Mutating a minibinder against superoxide dismutase

The target was a eukaryotic superoxide dismutase.

Target sequence: MADGKACVTLIGAEGPMGSVVFTPGESSVKVTGEVTGLTPGKHGFHIHQFGDVSSGCASTGGHYNPAGKTHGAPEDGERHAGDLGNIEANEEGVAKIDIEDSGFKVSEIIGRAVVVHEGEDDLGAGGHELSKSTGNAGGRKCCGIIGLQSA

Starting binder: GALLRLVDIMEQEFDIPKAVLRYLRKKARRIDSGEDSSVKALNDLQGEMQDVVDSTKASARKRNAFQIFIINFFRAIRRRRRRRRDDDDDDQQ

Computed backbone of the complex, before any changes:
């Protein structure tokens, strides 16, 4: 079955903060969208295991990692499938998303979650205790369930 | 306390670097003792524990089962905090 588009609305503590669209290509997925209300700078941007927001972003589980690898940058061979790196918010707190990634298919992430973190993902290279697990990206700022896009 | 016991279980079940365990225990101790009682601290520790488990070499089946265990463990902690808060408010009258 050919993949269609998927989308997510990102909800934070004070309400919606943005949206992301996943558009399948021939060998990769185009990830586009916008998030607002972020502190200026880089924010970890990950696909998480469970599309379960019954306890806010805490119930989404850890990074989507079907291959049992450690945390890394999107271009690394050693990375979680859900490791999409950072999005960057400007001085107004707006991060525009325009990423292309070959680590997953759209069909594999339907029903999972997107999480935007409070801090920068060090991409596994930060030398911190958590670099190879979380990227030392801090708490979960907003998240949402990935679903089929109607258009 | 309860969160330190959870870190002990994580150490028993997964191959986690000692520096990561030390980091998690430090945060767990502050929360268990009441030194840090914020909702944010609890949520952050849960997320960090979940991300650490999913970065281990254990099978997906084992990692997923433990994720559910963590989620329910923290739900129970939050339930107890709500009950204690309600009891304290009643006692203030």
């Amino acid at each position: 079955m050919a993949d269609g588009k998927a989308c997510v609305t990102l909800i934070g503590a004070e309400g919606p903060m943005g949206s992301v669209v996943f558009t399948p290509g021939e060998s990769s997925v185009k990830v586009t969208g916008e998030v607002t209300g972020l502190t200026p700078g880089k924010h970890g941007f990950h696909i998480h295991q469970f599309g379960d927001v019954s306890s806010g972003c805490a119930s989404t589980g850890g990074h989507y990692n079907p291959a049992g690898k450690t945390h890394g940058a999107p271009e690394d061979g050693e990375r979680h499938a859900g490791d999409l790196g950072n999005i960057e918010a400007n001085e107004e707190g707006v991060a525009k998303i325009d990423i292309e990634d070959s680590g997953f298919k759209v069909s594999e992430i339907i029903g999972r979650a997107v999480v935007v973190h409070e801090g920068e993902d060090d991409l596994g290279a930060g030398g911190h205790e958590l670099s190879k697990s979380t990227g030392n990206a801090g708490g979960r700022k907003c998240c949402g369930i990935i679903g089929l896009q109607s258009a | 306390g309860a969160l330190l016991r959870l870190v002990d279980i994580m150490e028993q079940e997964f191959d986690i670097p000692k520096a990561v365990l030390r980091y998690l225990r430090k945060k767990a101790r502050r929360i268990d003792s009441g030194e840090d009682s914020s909702v944010k601290a609890l949520n952050d520790l849960q997320g960090e524990m979940q991300d650490v488990v999913d970065s281990t070499k254990a099978s997906a089946r084992k990692r997923n089962a433990f994720q559910i265990f963590i989620i329910n463990f923290f739900r129970a902690i939050r339930r107890r905090r709500r009950r204690r808060r309600d009891d304290d408010d009643d006692d203030q009258q």

All structures and effects on binding described here were computational predictions, not laboratory measurements.

In the first trial, R63F was predicted to make the design a poorer binder than the starting sequence. R63, in the binder's helix 4, had formed a hydrogen bond to the backbone of target N65. Phenylalanine had no side-chain donor to replace it and only grazed N65. The binder's D54 and S55 also rearranged their hydrogen bonds, and the starting design remained the running best.

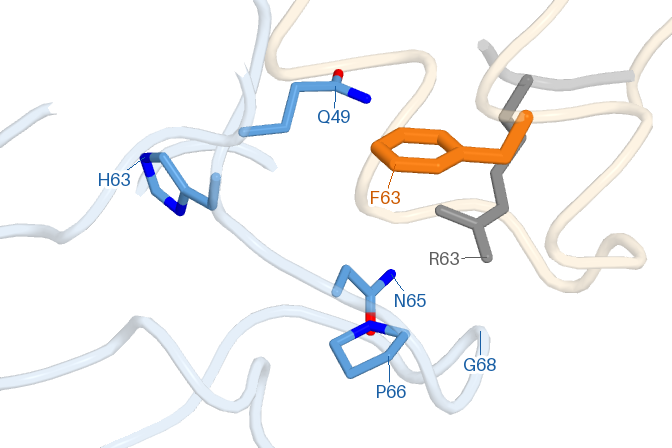
R63F, with the old side chain in gray, the new one in orange, and target residues Q49, H63, N65, P66 and G68 in blue. The close-ups each come from a single predicted structure, whose polar contacts are dashed; the text counts only contacts that most of the models share.

Variant V52Y, in helix 3, was modelled as affinity-lowering. The valine had sat at the edge of contact with target L130 and S133. Tyrosine rested against S133, but the binder's S55 lost its hydrogen bond to the backbone of that same residue, suggesting that the bulky ring disturbed the fit nearby. Valine was retained.

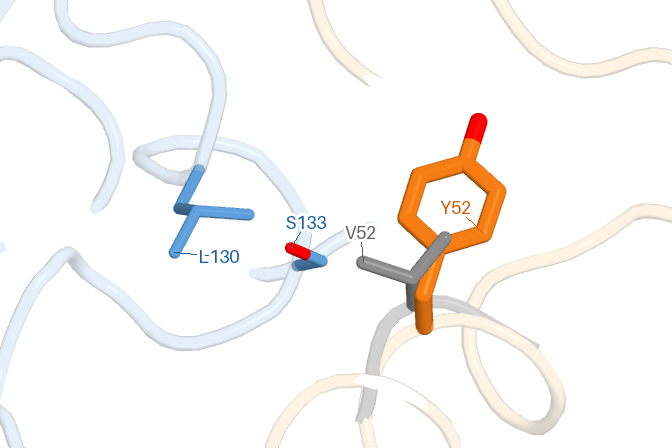
V52Y with target residues L130 and S133.

Once N64V was in the sequence, the expected affinity was higher. In helix 4, the asparagine's hydrogen bond to target Q49 gave way to valine packing against target F50. Covering an aromatic ring with a nonpolar side chain may have been worth more than a hydrogen bond that had to compete with water, although the binder's D54, S55 and Q67 also shifted their contacts. N64V was carried forward.

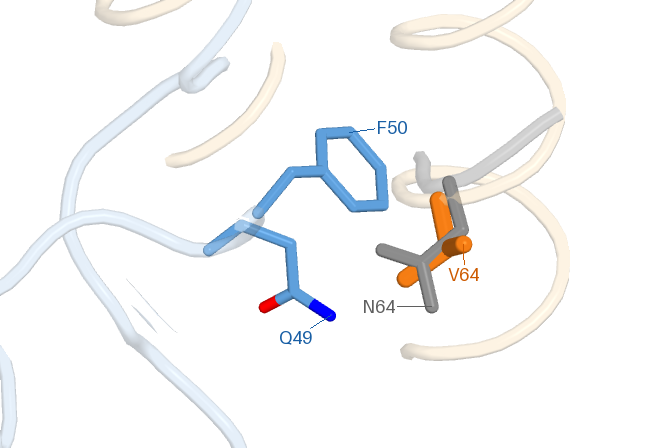
N64V with target residues Q49 and F50.

For Q46M, the computed call was worse binding. Q46, in the binder's helix 3, had both leaned on target A58 and hydrogen-bonded to its backbone. Methionine extended the packing to target S59 but could not donate that bond, and the added contact apparently did not compensate. The mutation was dropped.

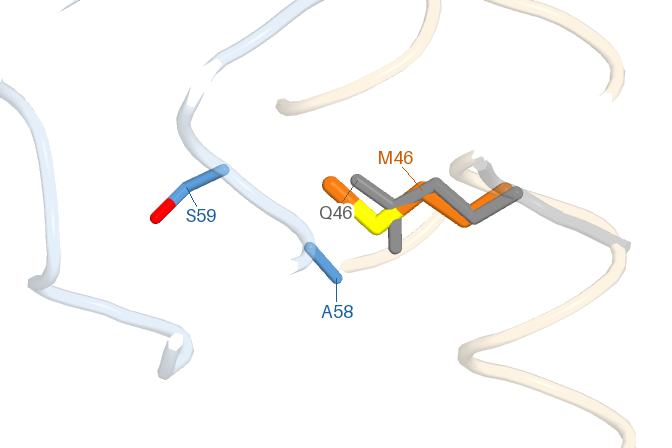
Q46M with target residues A58 and S59.

The model estimated that Y23R greatly diminished binding. From the binder's helix 2, the tyrosine had lain against H128, E129 and L130 in a target loop. Arginine still met E129 and L130 and added a salt bridge to E129, but it lost H128. An exposed charge pair was probably a poor substitute for the broad ring, and tyrosine stayed.

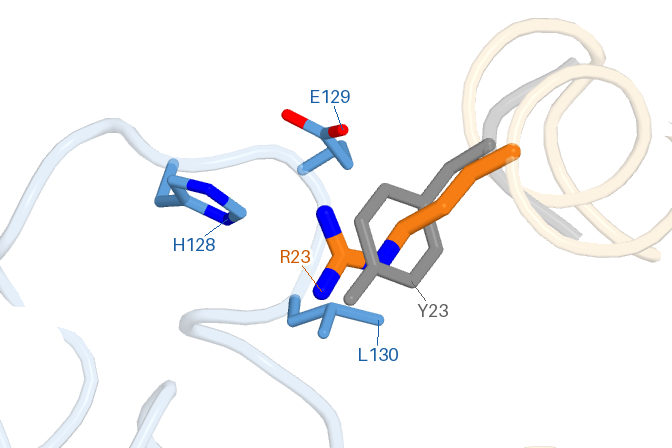
Y23R with target residues H128, E129 and L130.

Relative to the running best, E48Q gave a much poorer predicted binder and was discarded. Glutamate and glutamine at this helix 3 position both rested on target L130, while the binder's S55 lost its hydrogen bond to the backbone of target K132. Removing the negative charge may have mattered, but the contacts did not explain so large an effect.

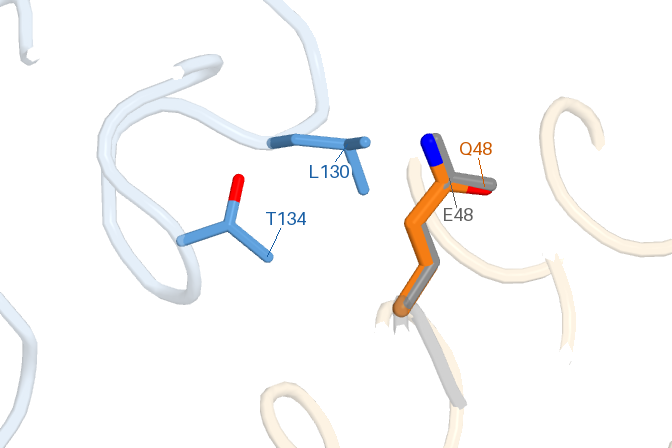
E48Q with target residues L130 and T134.

Variant K27R was predicted to be affinity-enhancing. Neither lysine nor arginine at this helix 2 position kept up any contact with the target, so the interface offered no explanation. K27R joined N64V in the running best.

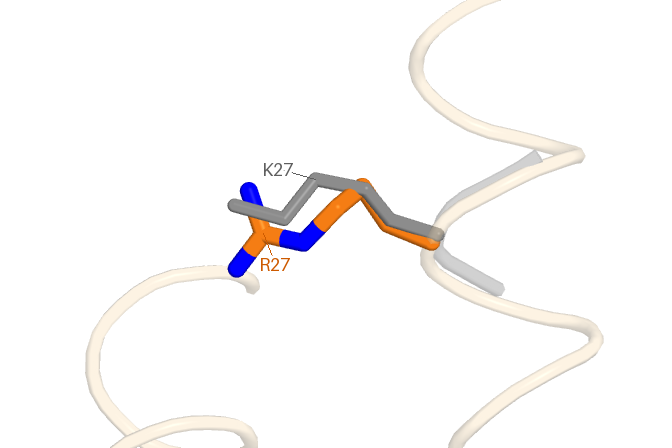
K27R, with no target residue near enough to be drawn.

With V52Q in place, the expected affinity was much lower. Where valine had only brushed target L130 and S133, glutamine hydrogen-bonded to S133. However, the binder's Y23, D51 and D54 lost packing against target E129, S133 and N65, respectively. As with tyrosine, a larger side chain seemed to gain its contact at the expense of others, and it was not kept.

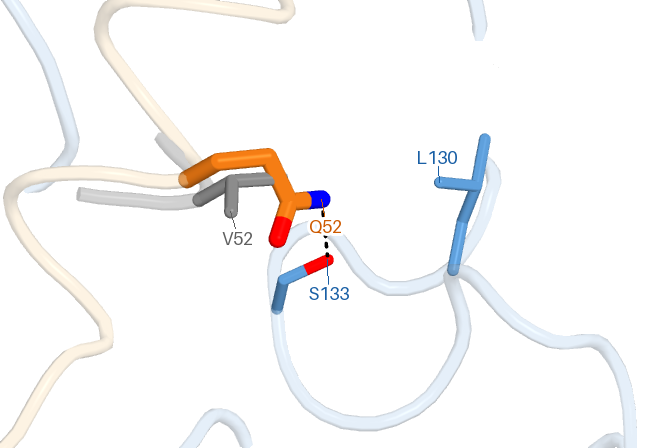
V52Q with target residues L130 and S133.

The computed call on A60N was far worse binding. The alanine, in helix 4, had lightly touched target P66, and asparagine made only glancing contact with target N65 and P66. Packing was lost between binder D51 and target S133, and between binder D54 and target N65. The larger, polar group may have fitted poorly beside this loop, though the size of the loss was unexplained. Alanine was retained.

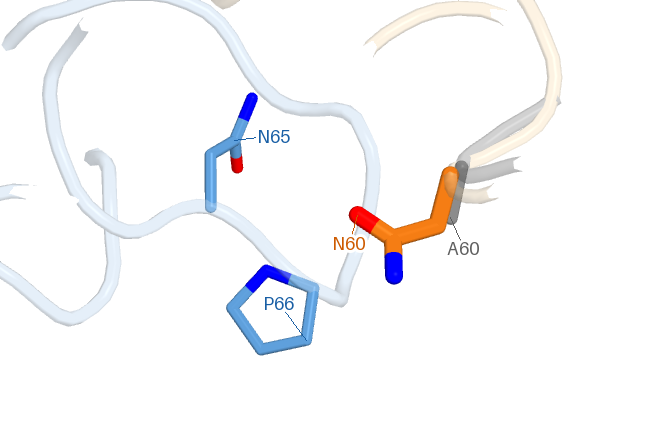
A60N with target residues N65 and P66.

Y23L was estimated to diminish binding sharply and was rejected. Leucine kept the nonpolar contact with target L130 but did not reach H128 or E129. Together with the arginine result, this suggested that the position needed a ring wide enough to span the loop, and that hydrophobicity alone was insufficient.

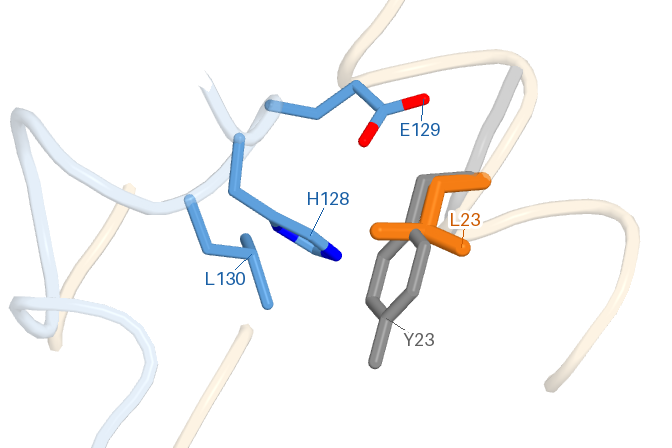
Y23L with target residues H128, E129 and L130.

Compared with the running best, R75Q made the design a far poorer binder in the prediction. R75, in the binder's helix 4, had formed a salt bridge with target D52 and a hydrogen bond with target S54. The shorter, neutral glutamine bonded to target S55 instead. Loss of the charge pair was the likely cause, although packing also loosened elsewhere. Arginine stayed.

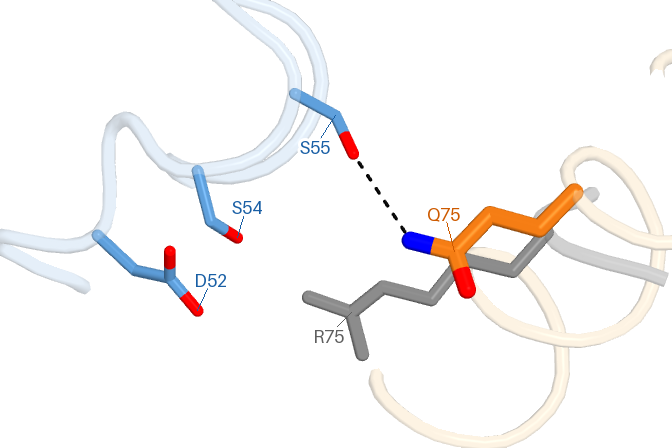
R75Q with target residues D52, S54 and S55.

Variant V52I was computed to be affinity-lowering and was set aside. Isoleucine turned valine's marginal contacts with target L130 and S133 into fuller packing, but the binder's D51 no longer lay against S133. Even one extra methylene group appeared to be more than this site readily accommodated.

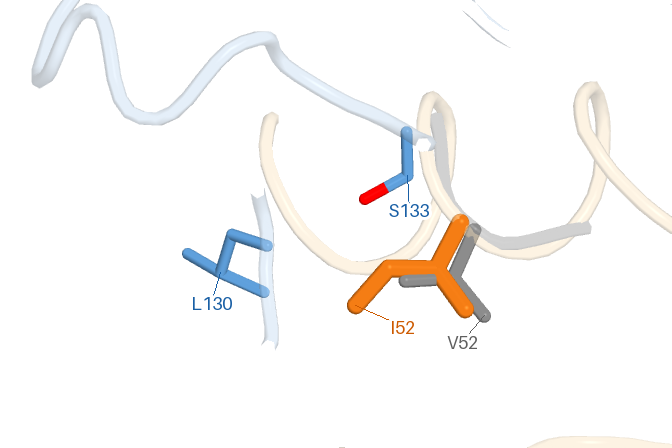
V52I with target residues L130 and S133.

Once Q67T was introduced into helix 4, the predicted affinity was lower. Glutamine had lain along target F50 while hydrogen-bonding to the backbone of target G62. Threonine preserved the F50 contact but lost the bond, probably because its hydroxyl could not reach as far. The running best was unchanged.

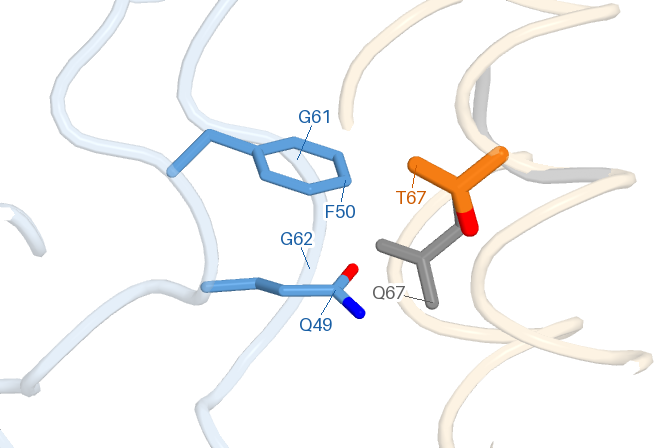
Q67T with target residues Q49, F50, G61 and G62.

For D54S, the model's call was better binding. In the binder's helix 3, serine kept the main-chain hydrogen bond to target N65, gave up the aspartate's packing on that residue, and gained a hydrogen bond to the backbone of target H63. A small hydroxyl, able to donate as well as accept, plausibly suited this stretch of backbone better than a carboxylate. D54S was carried forward with K27R and N64V.

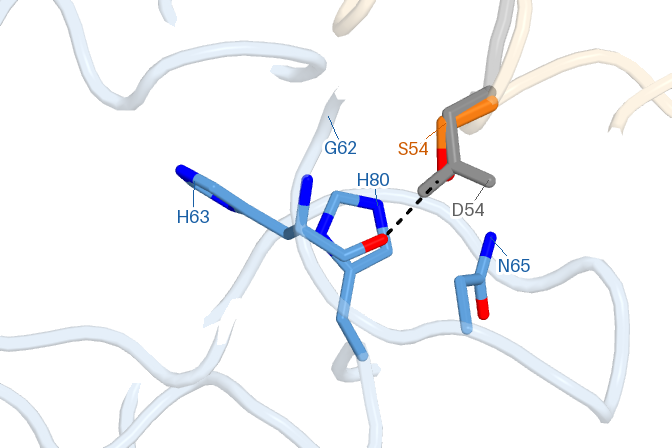
D54S with target residues G62, H63, N65 and H80.

The model estimated that R63V strongly diminished binding, so it was not adopted. The arginine's hydrogen bond to the backbone of target N65 disappeared, and valine made no lasting contact with the target. Phenylalanine had lost the same bond, which pointed to a need for both length and a hydrogen-bond donor here.

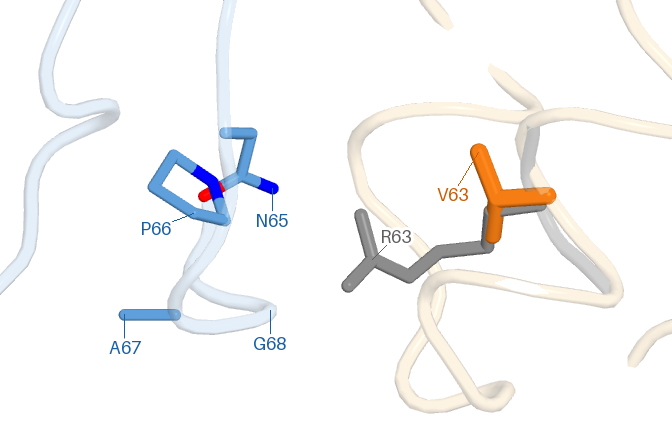
R63V with target residues N65, P66, A67 and G68.

Relative to the running best, V52K produced a much poorer predicted binder and was dropped. Lysine engaged target L130 and S133 more closely than valine had, and it hydrogen-bonded to S133 and the backbone of target E129. Meanwhile, the binder's S55 lost its bond to the backbone of target K132. Every replacement for the binder's V52 was larger and cost a contact elsewhere, suggesting crowding. Glutamine and lysine may have paid an additional price for drawing strongly polar groups out of water.

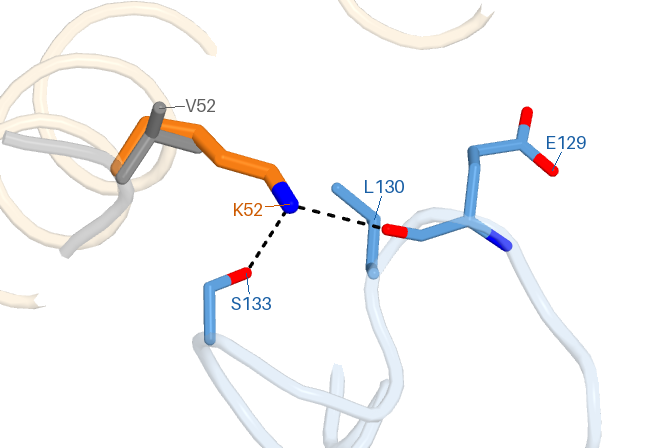
V52K with target residues E129, L130 and S133.

The best design overall was K27R+D54S+N64V. It was predicted to bind far better than the starting design, and its interface was modelled with confidence.

Final binder: GALLRLVDIMEQEFDIPKAVLRYLRKRARRIDSGEDSSVKALNDLQGEMQDVVSSTKASARKRVAFQIFIINFFRAIRRRRRRRRDDDDDDQQ

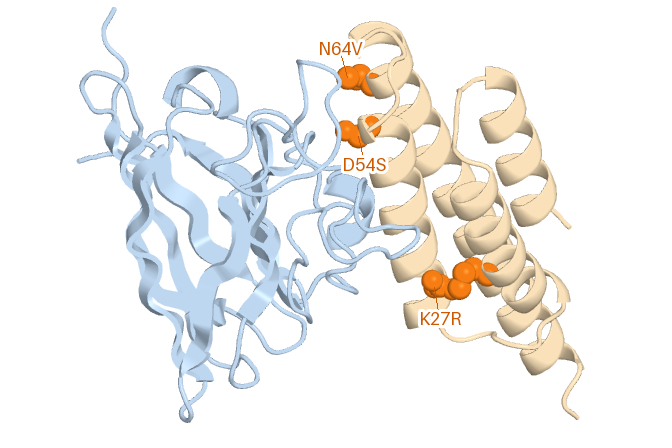
The final complex, with the target in pale blue, the binder in pale orange, and the side chains changed by K27R+D54S+N64V as orange spheres.

The predictions favored a binder that met this mostly loop-built site with hydrogen bonds to the target's backbone. Binder Q46 bonded to target A58, Q50 to A58 and G61, D51 and S54 to H63, S55 to K132, R63 to N65, and Q67 to G62. Where these positions were varied, the preference was for a polar side chain of suitable reach: short at 54 and long at 46, 63 and 67.

The modelled interface also relied on packing and paired charges. It favored an aromatic ring at binder position 23 across target H128, E129 and L130, and a nonpolar residue at 64, which joined the binder's I68 and I71 around target F50. A positive charge at binder position 75 suited target D52. Binder K40 and D51 formed salt bridges with target E118 and R140, respectively, but were never varied. Glutamate at binder position 48 and arginine at 27 were preferred for reasons the contacts did not reveal.

The predictions argued against enlarging the binder's V52 or A60, neutralizing its E48 or R75, or giving up the bonds from Q46, R63 and Q67 to the target's backbone. They favored judging each new contact together with whatever the rest of the interface lost in making room for it.